Designing a nanobody against a DUF3846 domain

The nanobody covers a surface made mostly of beta strands and their neighbouring loops, where aromatic and threonine side chains lie among acidic ones. This surface belongs to the target, a DUF3846 domain-containing protein from Acetivibrio ethanolgignens.

Target sequence: MNSEYIRAYFLRASEGVVYKGYLSEITNSLKAKQEYVGGGIETFTLNDDLVLVGGRDAVVFGKTLNRALYDESGKFITAFAGNLLVVRYKGDEFDSILEEDVELVERLLKPIDRIACGTVFLKAIEELPEWKRASGESAD

Starting nanobody: QVQLVESGGGLVQVGGSLRLSCVVSGSSFDGNSVGWYRQAPGKRREMVADINSRGIPIYAGSVKGRFTISRDNAKKTSYLQMNNVKPEDTGVYYCRLNSDRAYWGQGTQVTVSS

Structure prediction before any mutation:
Amino acid sequence: MNSEYIRAYFLRASEGVVYKGYLSEITNSLKAKQEYVGGGIETFTLNDDLVLVGGRDAVVFGKTLNRALYDESGKFITAFAGNLLVVRYKGDEFDSILEEDVELVERLLKPIDRIACGTVFLKAIEELPEWKRASGESAD
Amino acid sequence: QVQLVESGGGLVQVGGSLRLSCVVSGSSFDGNSVGWYRQAPGKRREMVADINSRGIPIYAGSVKGRFTISRDNAKKTSYLQMNNVKPEDTGVYYCRLNSDRAYWGQGTQVTVSS
């Protein structure tokens, strides 16, 4: 049985090399998105139409910081770890991103370089629930 | 079955305040982002605010500084605090839960009177 495919903007995480985003297709199913992000999905609304999809627990699992989100004025909002996708909603469902959306996505979602990594990582840690932050203290 | 029930809509004077609530049942609220959208007659539905599972909000430019979105995971509820309302804030306000798909409430009317 064939599954419906949608176009997404893929932002793959990588150690040491920042991969450029690219347009490609993904099966429009929860399973396909979960396999790509490596776990449960988490969404973040970018605007009326665009949504960022990432891994719910990517920071807790120690996945590589991938992109930092900024508002239109250039103010840092938050960061995301692990593999990411950007798609649209159409009504109730995920739908294909348009080629013209890429410019906005790249303006809002910037690669994290090694120099800024520590500051962005500390910010992401501060946003975790208390029980997730405490898990690293038990090693004696 | 996912259900979203909005409340708190009504008539409010220009410059006044109103607080909307959205109670979510039948789905995992804690792991999903939740937001508020509005639609005025003859216009497309537009995002007002959204708050992700980590409590990070985003706002439409037209409401930034006047509206505040929040969530209470224990009550599975999202709130939209509307301050200094303007006539252009009039419309039907919808709660949306973002999961593997979007789930919508039925909407609550907000009318700003002069």
């Amino acid at each position: 049985m064939n599954s419906e495919y949608i176009r997404a903007y893929f932002l793959r995480a990588s150690e040491g090399v920042v991969y450029k985003g690219y347009l490609s297709e993904i099966t429009n199913s929860l399973k396909a998105k979960q396999e790509y992000v490596g776990g449960g999905i988490e969404t973040f609304t970018l605007n009326d139409d665009l949504v960022l999809v990432g891994g719910r627990d990517a920071v807790v699992f120690g996945k590589t910081l991938n992109r930092a989100l900024y508002d239109e004025s250039g103010k840092f909002i938050t960061a995301f770890a692990g593999n990411l996708l950007v798609v649209r909603y159409k009504g109730d469902e995920f739908d294909s991103i348009l080629e013209e959306d890429v410019e906005l996505v790249e303006r809002l979602l910037k690669p994290i370089d090694r120099i800024a990594c520590g500051t962005v990582f500390l910010k992401a840690i501060e946003e975790l629930p208390e029980w997730k932050r405490a898990s690293g203290e038990s090693a004696d | 079955q996912v259900q979203l029930v909005e409340s708190g809509g009504g008539l409010v004077q220009v410059g006044g305040s109103l607080r909307l609530s959205c109670v979510v049942s039948g789905s995992s609220f804690d792991g999903n982002s939740v937001g508020w959208y509005r639609q005025a007659p003859g216009k497309r539905r537009e995002m007002v605010a959204d708050i992700n599972s980590r409590g990070i909000p985003i706002y439409a430019g037209s409401v930034k500084g006047r509206f505040t979105i929040s969530r209470d995971n224990a009550k599975k509820t999202s709130y939209l605090q509307m301050n200094n309302v303007k006539p252009e804030d009039t419309g039907v306000y919808y709660c949306r839960l973002n999961s593997d798909r979007a789930y919508w409430g039925q909407g609550t009317q907000v009318t700003v009177s002069s």

All structures and binding effects are computed, not measured, and may be mistaken. Each mutant is built on and compared with the current lead, initially the starting nanobody. Numbering is sequential along each chain, with no antibody scheme, and residues are the nanobody's unless marked as the target's.

1. Problem: What does Arg54Gly/Ala102Ile do to the starting nanobody? Solution: It is predicted to bind far more weakly. In CDR3, Ile102 adds packing against target Phe94, but in CDR2, Gly54 gives up a salt bridge to target Glu42. The lost charge pair probably outweighs the gain.

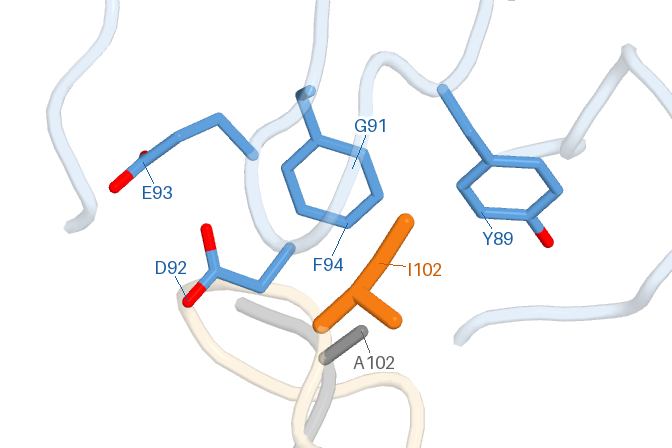
Ala102Ile near target Tyr89, Asp92 and Phe94, with the old side chain gray, the new one orange and target residues blue. Throughout, dashed lines are the polar contacts of just the one model drawn; the description keeps to bonds found in a majority of the models.

2. Problem: How does Arg96Tyr/Arg101Asn, in CDR3, fare? Solution: It scores far below the current lead, and no reliable complex emerges. In the lead, Arg96 hydrogen-bonds to target Thr45 and rests on target Tyr89, while Arg101 pairs with target Asp92. Removing positive charge may suit this acidic surface poorly.

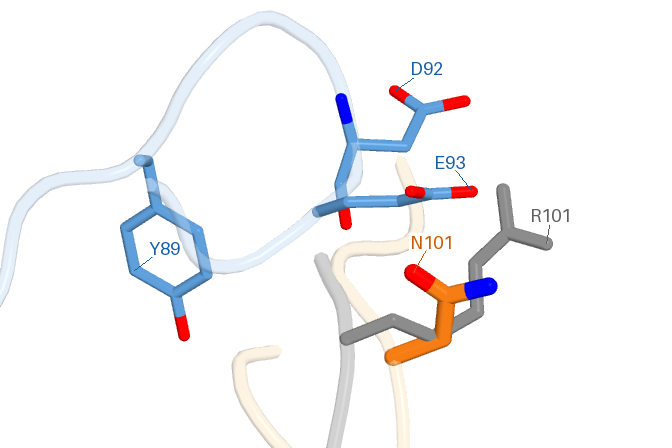
Arg101Asn, overlaid on the lead's pose, near target Tyr89, Asp92 and Glu93.

3. Problem: What follows from Asn98Val/Ala102Ile? Solution: Predicted affinity is higher, and this mutant becomes the current lead. Asn98 lies against target Tyr89, whereas Val98 meets target Thr43 and Phe94. Ile102 keeps alanine's backbone hydrogen bond to target Asp92 and also reaches target Glu93 and Phe94. Together, the branched nonpolar side chains seem to cover this aromatic patch more fully.

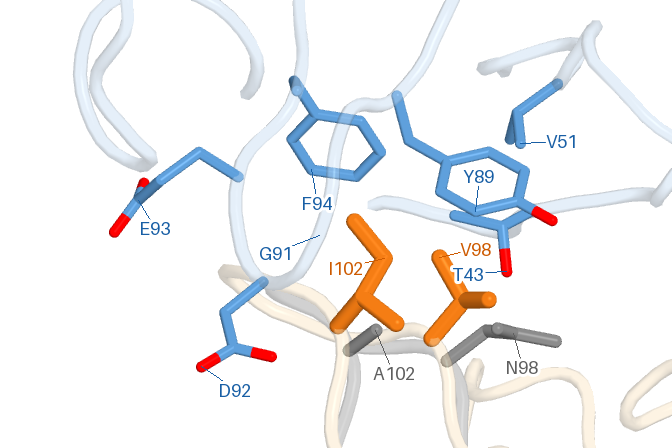
Asn98Val/Ala102Ile with target Thr43, Tyr89 and Phe94.

4. Problem: How does Asn52Arg/Arg96Asp compare with the new lead? Solution: It is a far poorer predicted binder and cannot be placed with confidence. The mutations replace Asn52, which touches target Phe44, and reverse the charge beside target Thr45 and Tyr89. Either could be responsible.

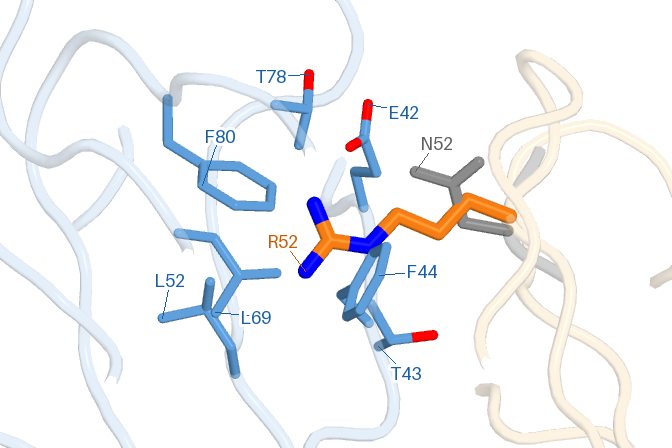
Asn52Arg, overlaid on the lead's pose, near target Glu42, Phe44 and Phe80.

5. Problem: What is the effect of Asp50Val/Ser99Thr? Solution: The pair is predicted to be very harmful. Val50 in CDR2 still touches target Thr45 but cannot make aspartate's hydrogen bond to it. Position 99 only grazes the target with either side chain, so the missing bond is the likelier cause.

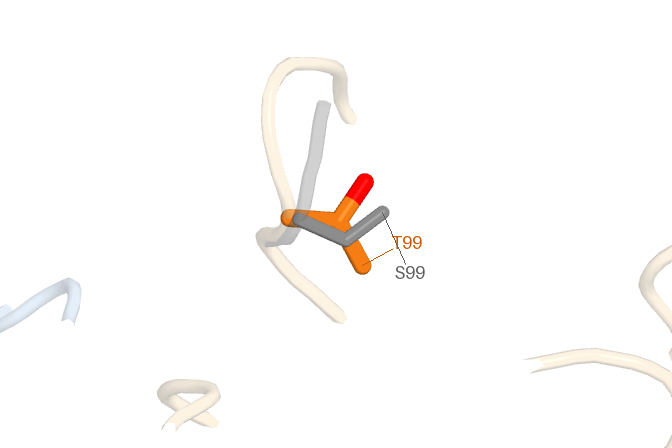
Ser99Thr, with no target residue near enough to draw.

6. Problem: Where does Ser33Gly/Asn52Tyr rank? Solution: It scores far below the current lead. Gly33 in CDR1 loses serine's hydrogen bonds to target Thr43. Tyr52 stays on target Phe44 and adds a bond to the backbone of target Thr45, apparently without making up the loss.

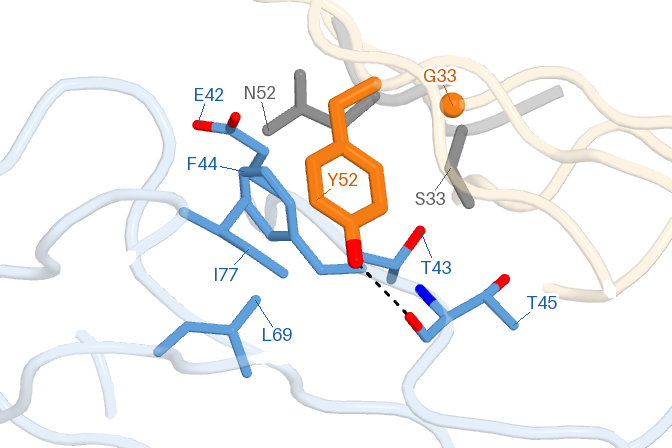
Ser33Gly/Asn52Tyr beside target Thr43, Phe44 and Thr45.

7. Problem: What happens with Arg96Trp/Asp100Ile? Solution: Predicted affinity is much lower, and the binding geometry is uncertain. In the lead, Asp100 touches target Leu30, while Arg96 hydrogen-bonds to target Thr45 and Tyr89. A rigid tryptophan probably cannot stand in for that flexible, charged donor.

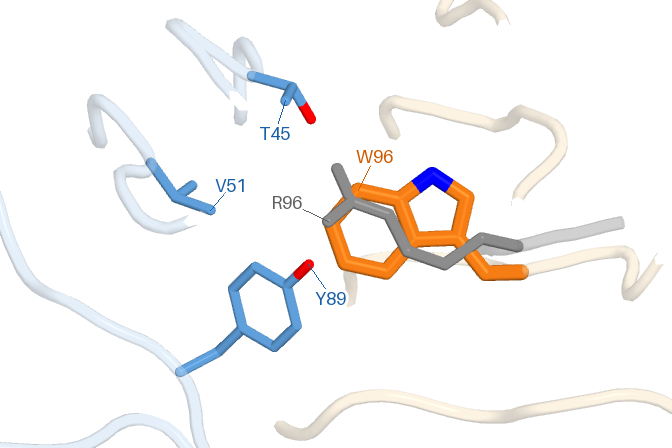
Arg96Trp with target Thr45, Val51 and Tyr89.

8. Problem: How does Ser33Phe/Arg54Tyr perform? Solution: It is predicted to bind far more weakly, with no dependable placement on the target. Aromatic rings replace the hydrogen-bond partner of target Thr43 and the salt-bridge partner of target Glu42. Crowding and lost polar contacts are both plausible causes.

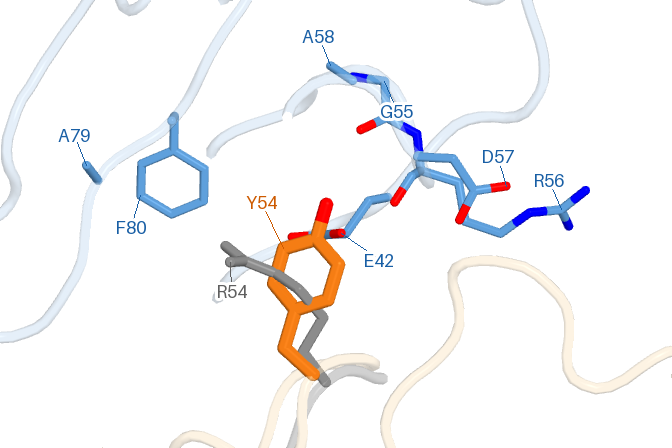
Arg54Tyr, overlaid on the lead's pose, near target Glu42, Arg56 and Phe80.

9. Problem: What does Asp50Gly/Asn52Asp do? Solution: It is a poorer predicted binder. Gly50 lets go of target Thr45. Asp52 still touches target Phe44 but puts a negative charge near target Glu42, whose salt bridge with Arg54 disappears. Repulsion may therefore add to the cost of the lost contacts.

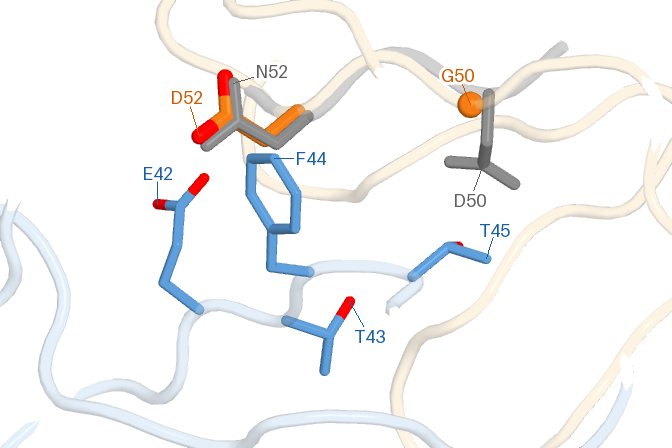
Asp50Gly/Asn52Asp along target Glu42 to Thr45.

10. Problem: How does Gly31Lys/Ser53His fare? Solution: It is predicted to bind more tightly and becomes the current lead. Ser53 scarcely reaches target Glu42, whereas His53 hydrogen-bonds to it and lies against target Glu42 and Arg56. Lys31 trades glycine's backbone bond with target Thr43 for packing against target Arg56. The added contact seems to outweigh the closeness of like charges.

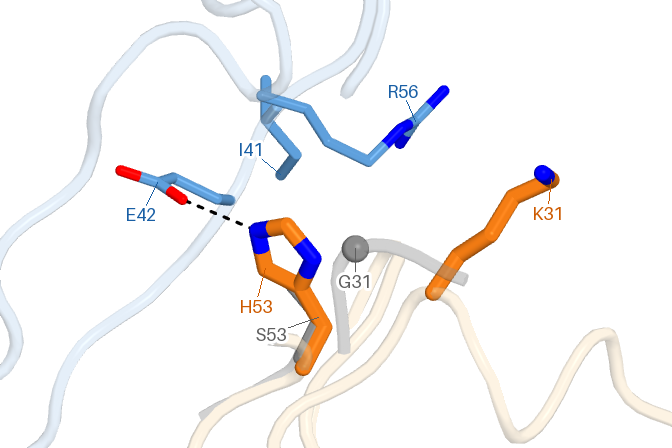
Gly31Lys/Ser53His with target Ile41, Glu42 and Arg56.

11. Problem: What does Ile56Leu/Ile58Gly, in CDR2, do to this lead? Solution: It is predicted to be very harmful, leaving no trustworthy model of the complex. In the lead, both isoleucines cover target Phe44, with Ile56 also meeting target Thr78 and Ile58 meeting target Leu46. Glycine probably leaves a gap in this hydrophobic cluster, though leucine's different branching may contribute.

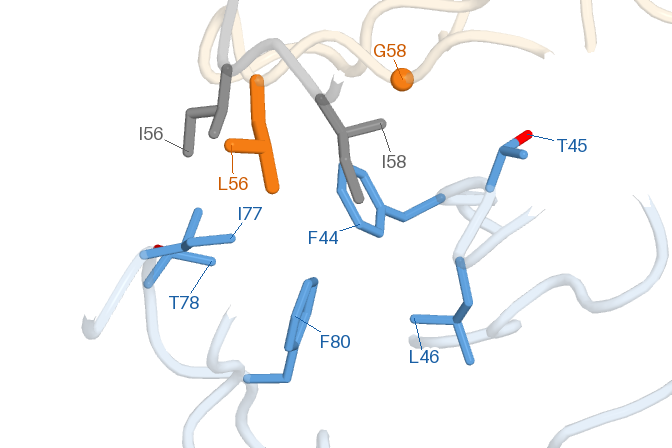
Ile56Leu/Ile58Gly near target Phe44, Leu46 and Thr78.

12. Problem: What is the effect of Ser33Thr/His53Tyr? Solution: The pair is predicted to be harmless, without displacing the current lead. Thr33 retains a hydroxyl and the bonds to target Thr43. Tyr53 keeps a ring against target Glu42 and Arg56, exchanging histidine's hydrogen bond for one to the backbone of target Asp57. The trade appears even.

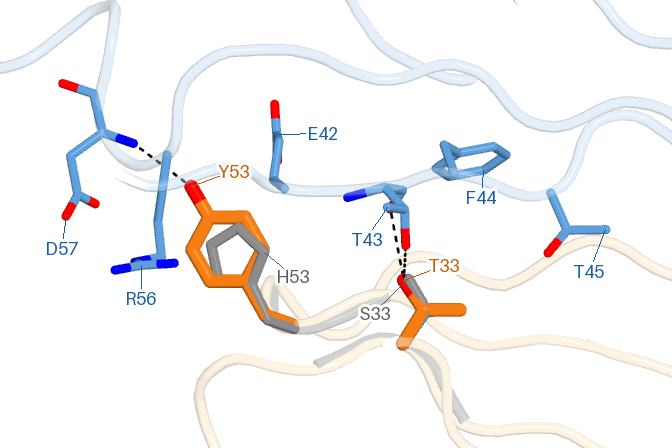
Ser33Thr/His53Tyr with target Glu42, Thr43, Arg56 and Asp57.

13. Problem: Where does Arg101Tyr/Ile102Met rank? Solution: It scores about level with the current lead, which is retained. Met102 reproduces isoleucine's contacts. Tyr101 drops the salt bridge to target Asp92 and leans on target Glu93, suggesting that the bridge is replaceable.

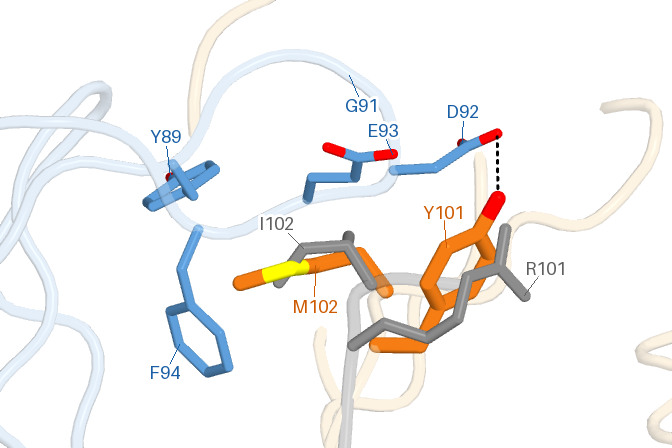
Arg101Tyr/Ile102Met near target Tyr89, Asp92, Glu93 and Phe94.

14. Problem: What happens with Lys31Tyr/Ile102Tyr? Solution: Predicted affinity is much lower. Tyr31 still touches target Arg56. Tyr102 loses contact with target Glu93, while Val98 leaves target Phe94 and framework Trp104 leaves target Tyr89. The bulky ring at 102 may be displacing its neighbours.

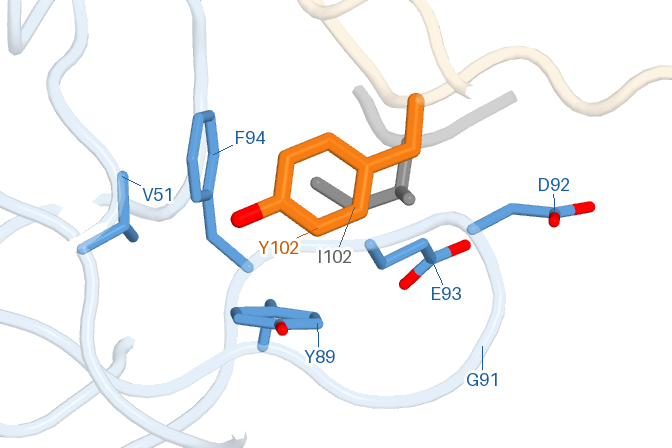
Ile102Tyr among target Val51, Tyr89, Asp92 and Phe94.

15. Problem: How does His53Ser/Arg101Gly compare? Solution: It is a far poorer predicted binder. Ser53 hydrogen-bonds to target Glu42 but lacks the ring's packing. Gly101 loses hold of target Asp92, and Ile102 loses its backbone bond to that residue, perhaps because glycine loosens CDR3.

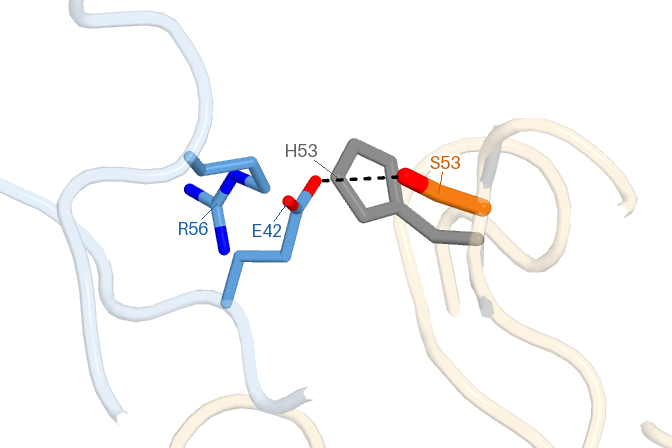
His53Ser beside target Glu42 and Arg56.

16. Problem: What follows from Asn52Ile/Arg101Lys? Solution: The mutant is predicted to bind much more weakly. Lys101 keeps the salt bridge to target Asp92 but not the packing. Ile52 remains on target Phe44, yet Ile56 loses that contact and Ile58 leaves target Leu46. Branching at 52 may disturb the cluster.

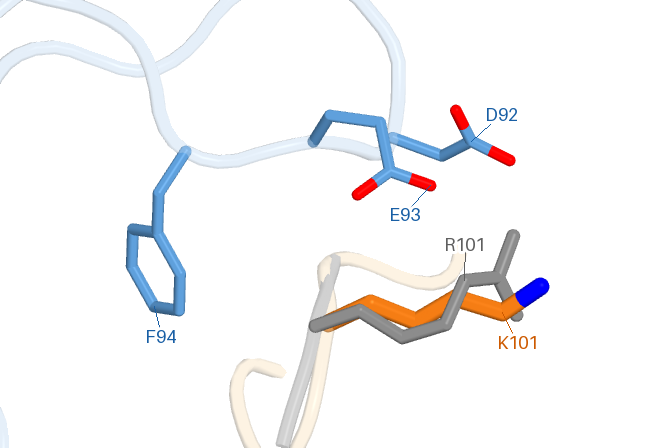
Arg101Lys with target Asp92, Glu93 and Phe94.

17. Problem: What does Lys31Leu/Asp100Ala do? Solution: Predicted affinity is about unchanged, and the current lead stays. Leu31 still rests on target Arg56, now without a like charge, and Ala100 still meets target Leu30. Neither contact appears to need a charged side chain.

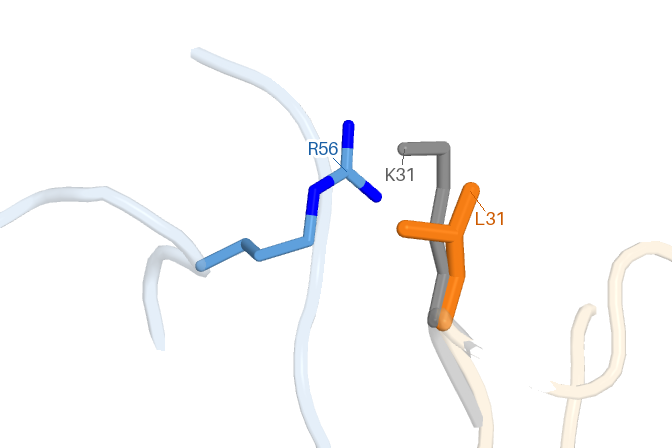
Lys31Leu beside target Arg56.

The best design overall is mutant 10, which carries Gly31Lys/Ser53His/Asn98Val/Ala102Ile and is predicted to bind far more tightly than the starting nanobody, with a confidently modelled interface.

Final nanobody: QVQLVESGGGLVQVGGSLRLSCVVSGSSFDKNSVGWYRQAPGKRREMVADINHRGIPIYAGSVKGRFTISRDNAKKTSYLQMNNVKPEDTGVYYCRLVSDRIYWGQGTQVTVSS

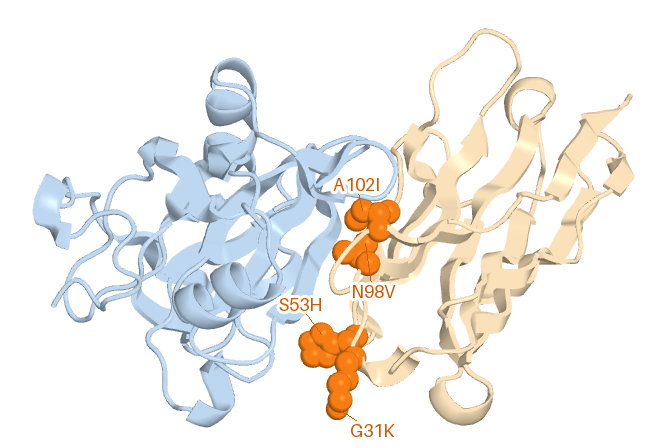
The final complex, with the target pale blue, the nanobody pale orange and the mutated side chains as orange spheres.

What does this target want? Because mutations come in pairs, preferences at single positions are inferences. Along target Glu42 to Leu46, the predictions favor Arg54 for a salt bridge, serine or threonine at 33, and Asp50 and Arg96 for hydrogen bonds, with Asn52, Ile56 and Ile58 covering target Phe44. Around target Tyr89 and Phe94, they favor moderately sized nonpolar side chains: valine at 98 and isoleucine or methionine at 102. Histidine or tyrosine suits 53, arginine or tyrosine suits 101, and lysine or leucine suits 31.

The predictions argue against replacing Arg96, Arg54, Asp50 or Asn52, placing negative charge near target Glu42, putting large rings at 33 or 102, and trimming contacting side chains to glycine.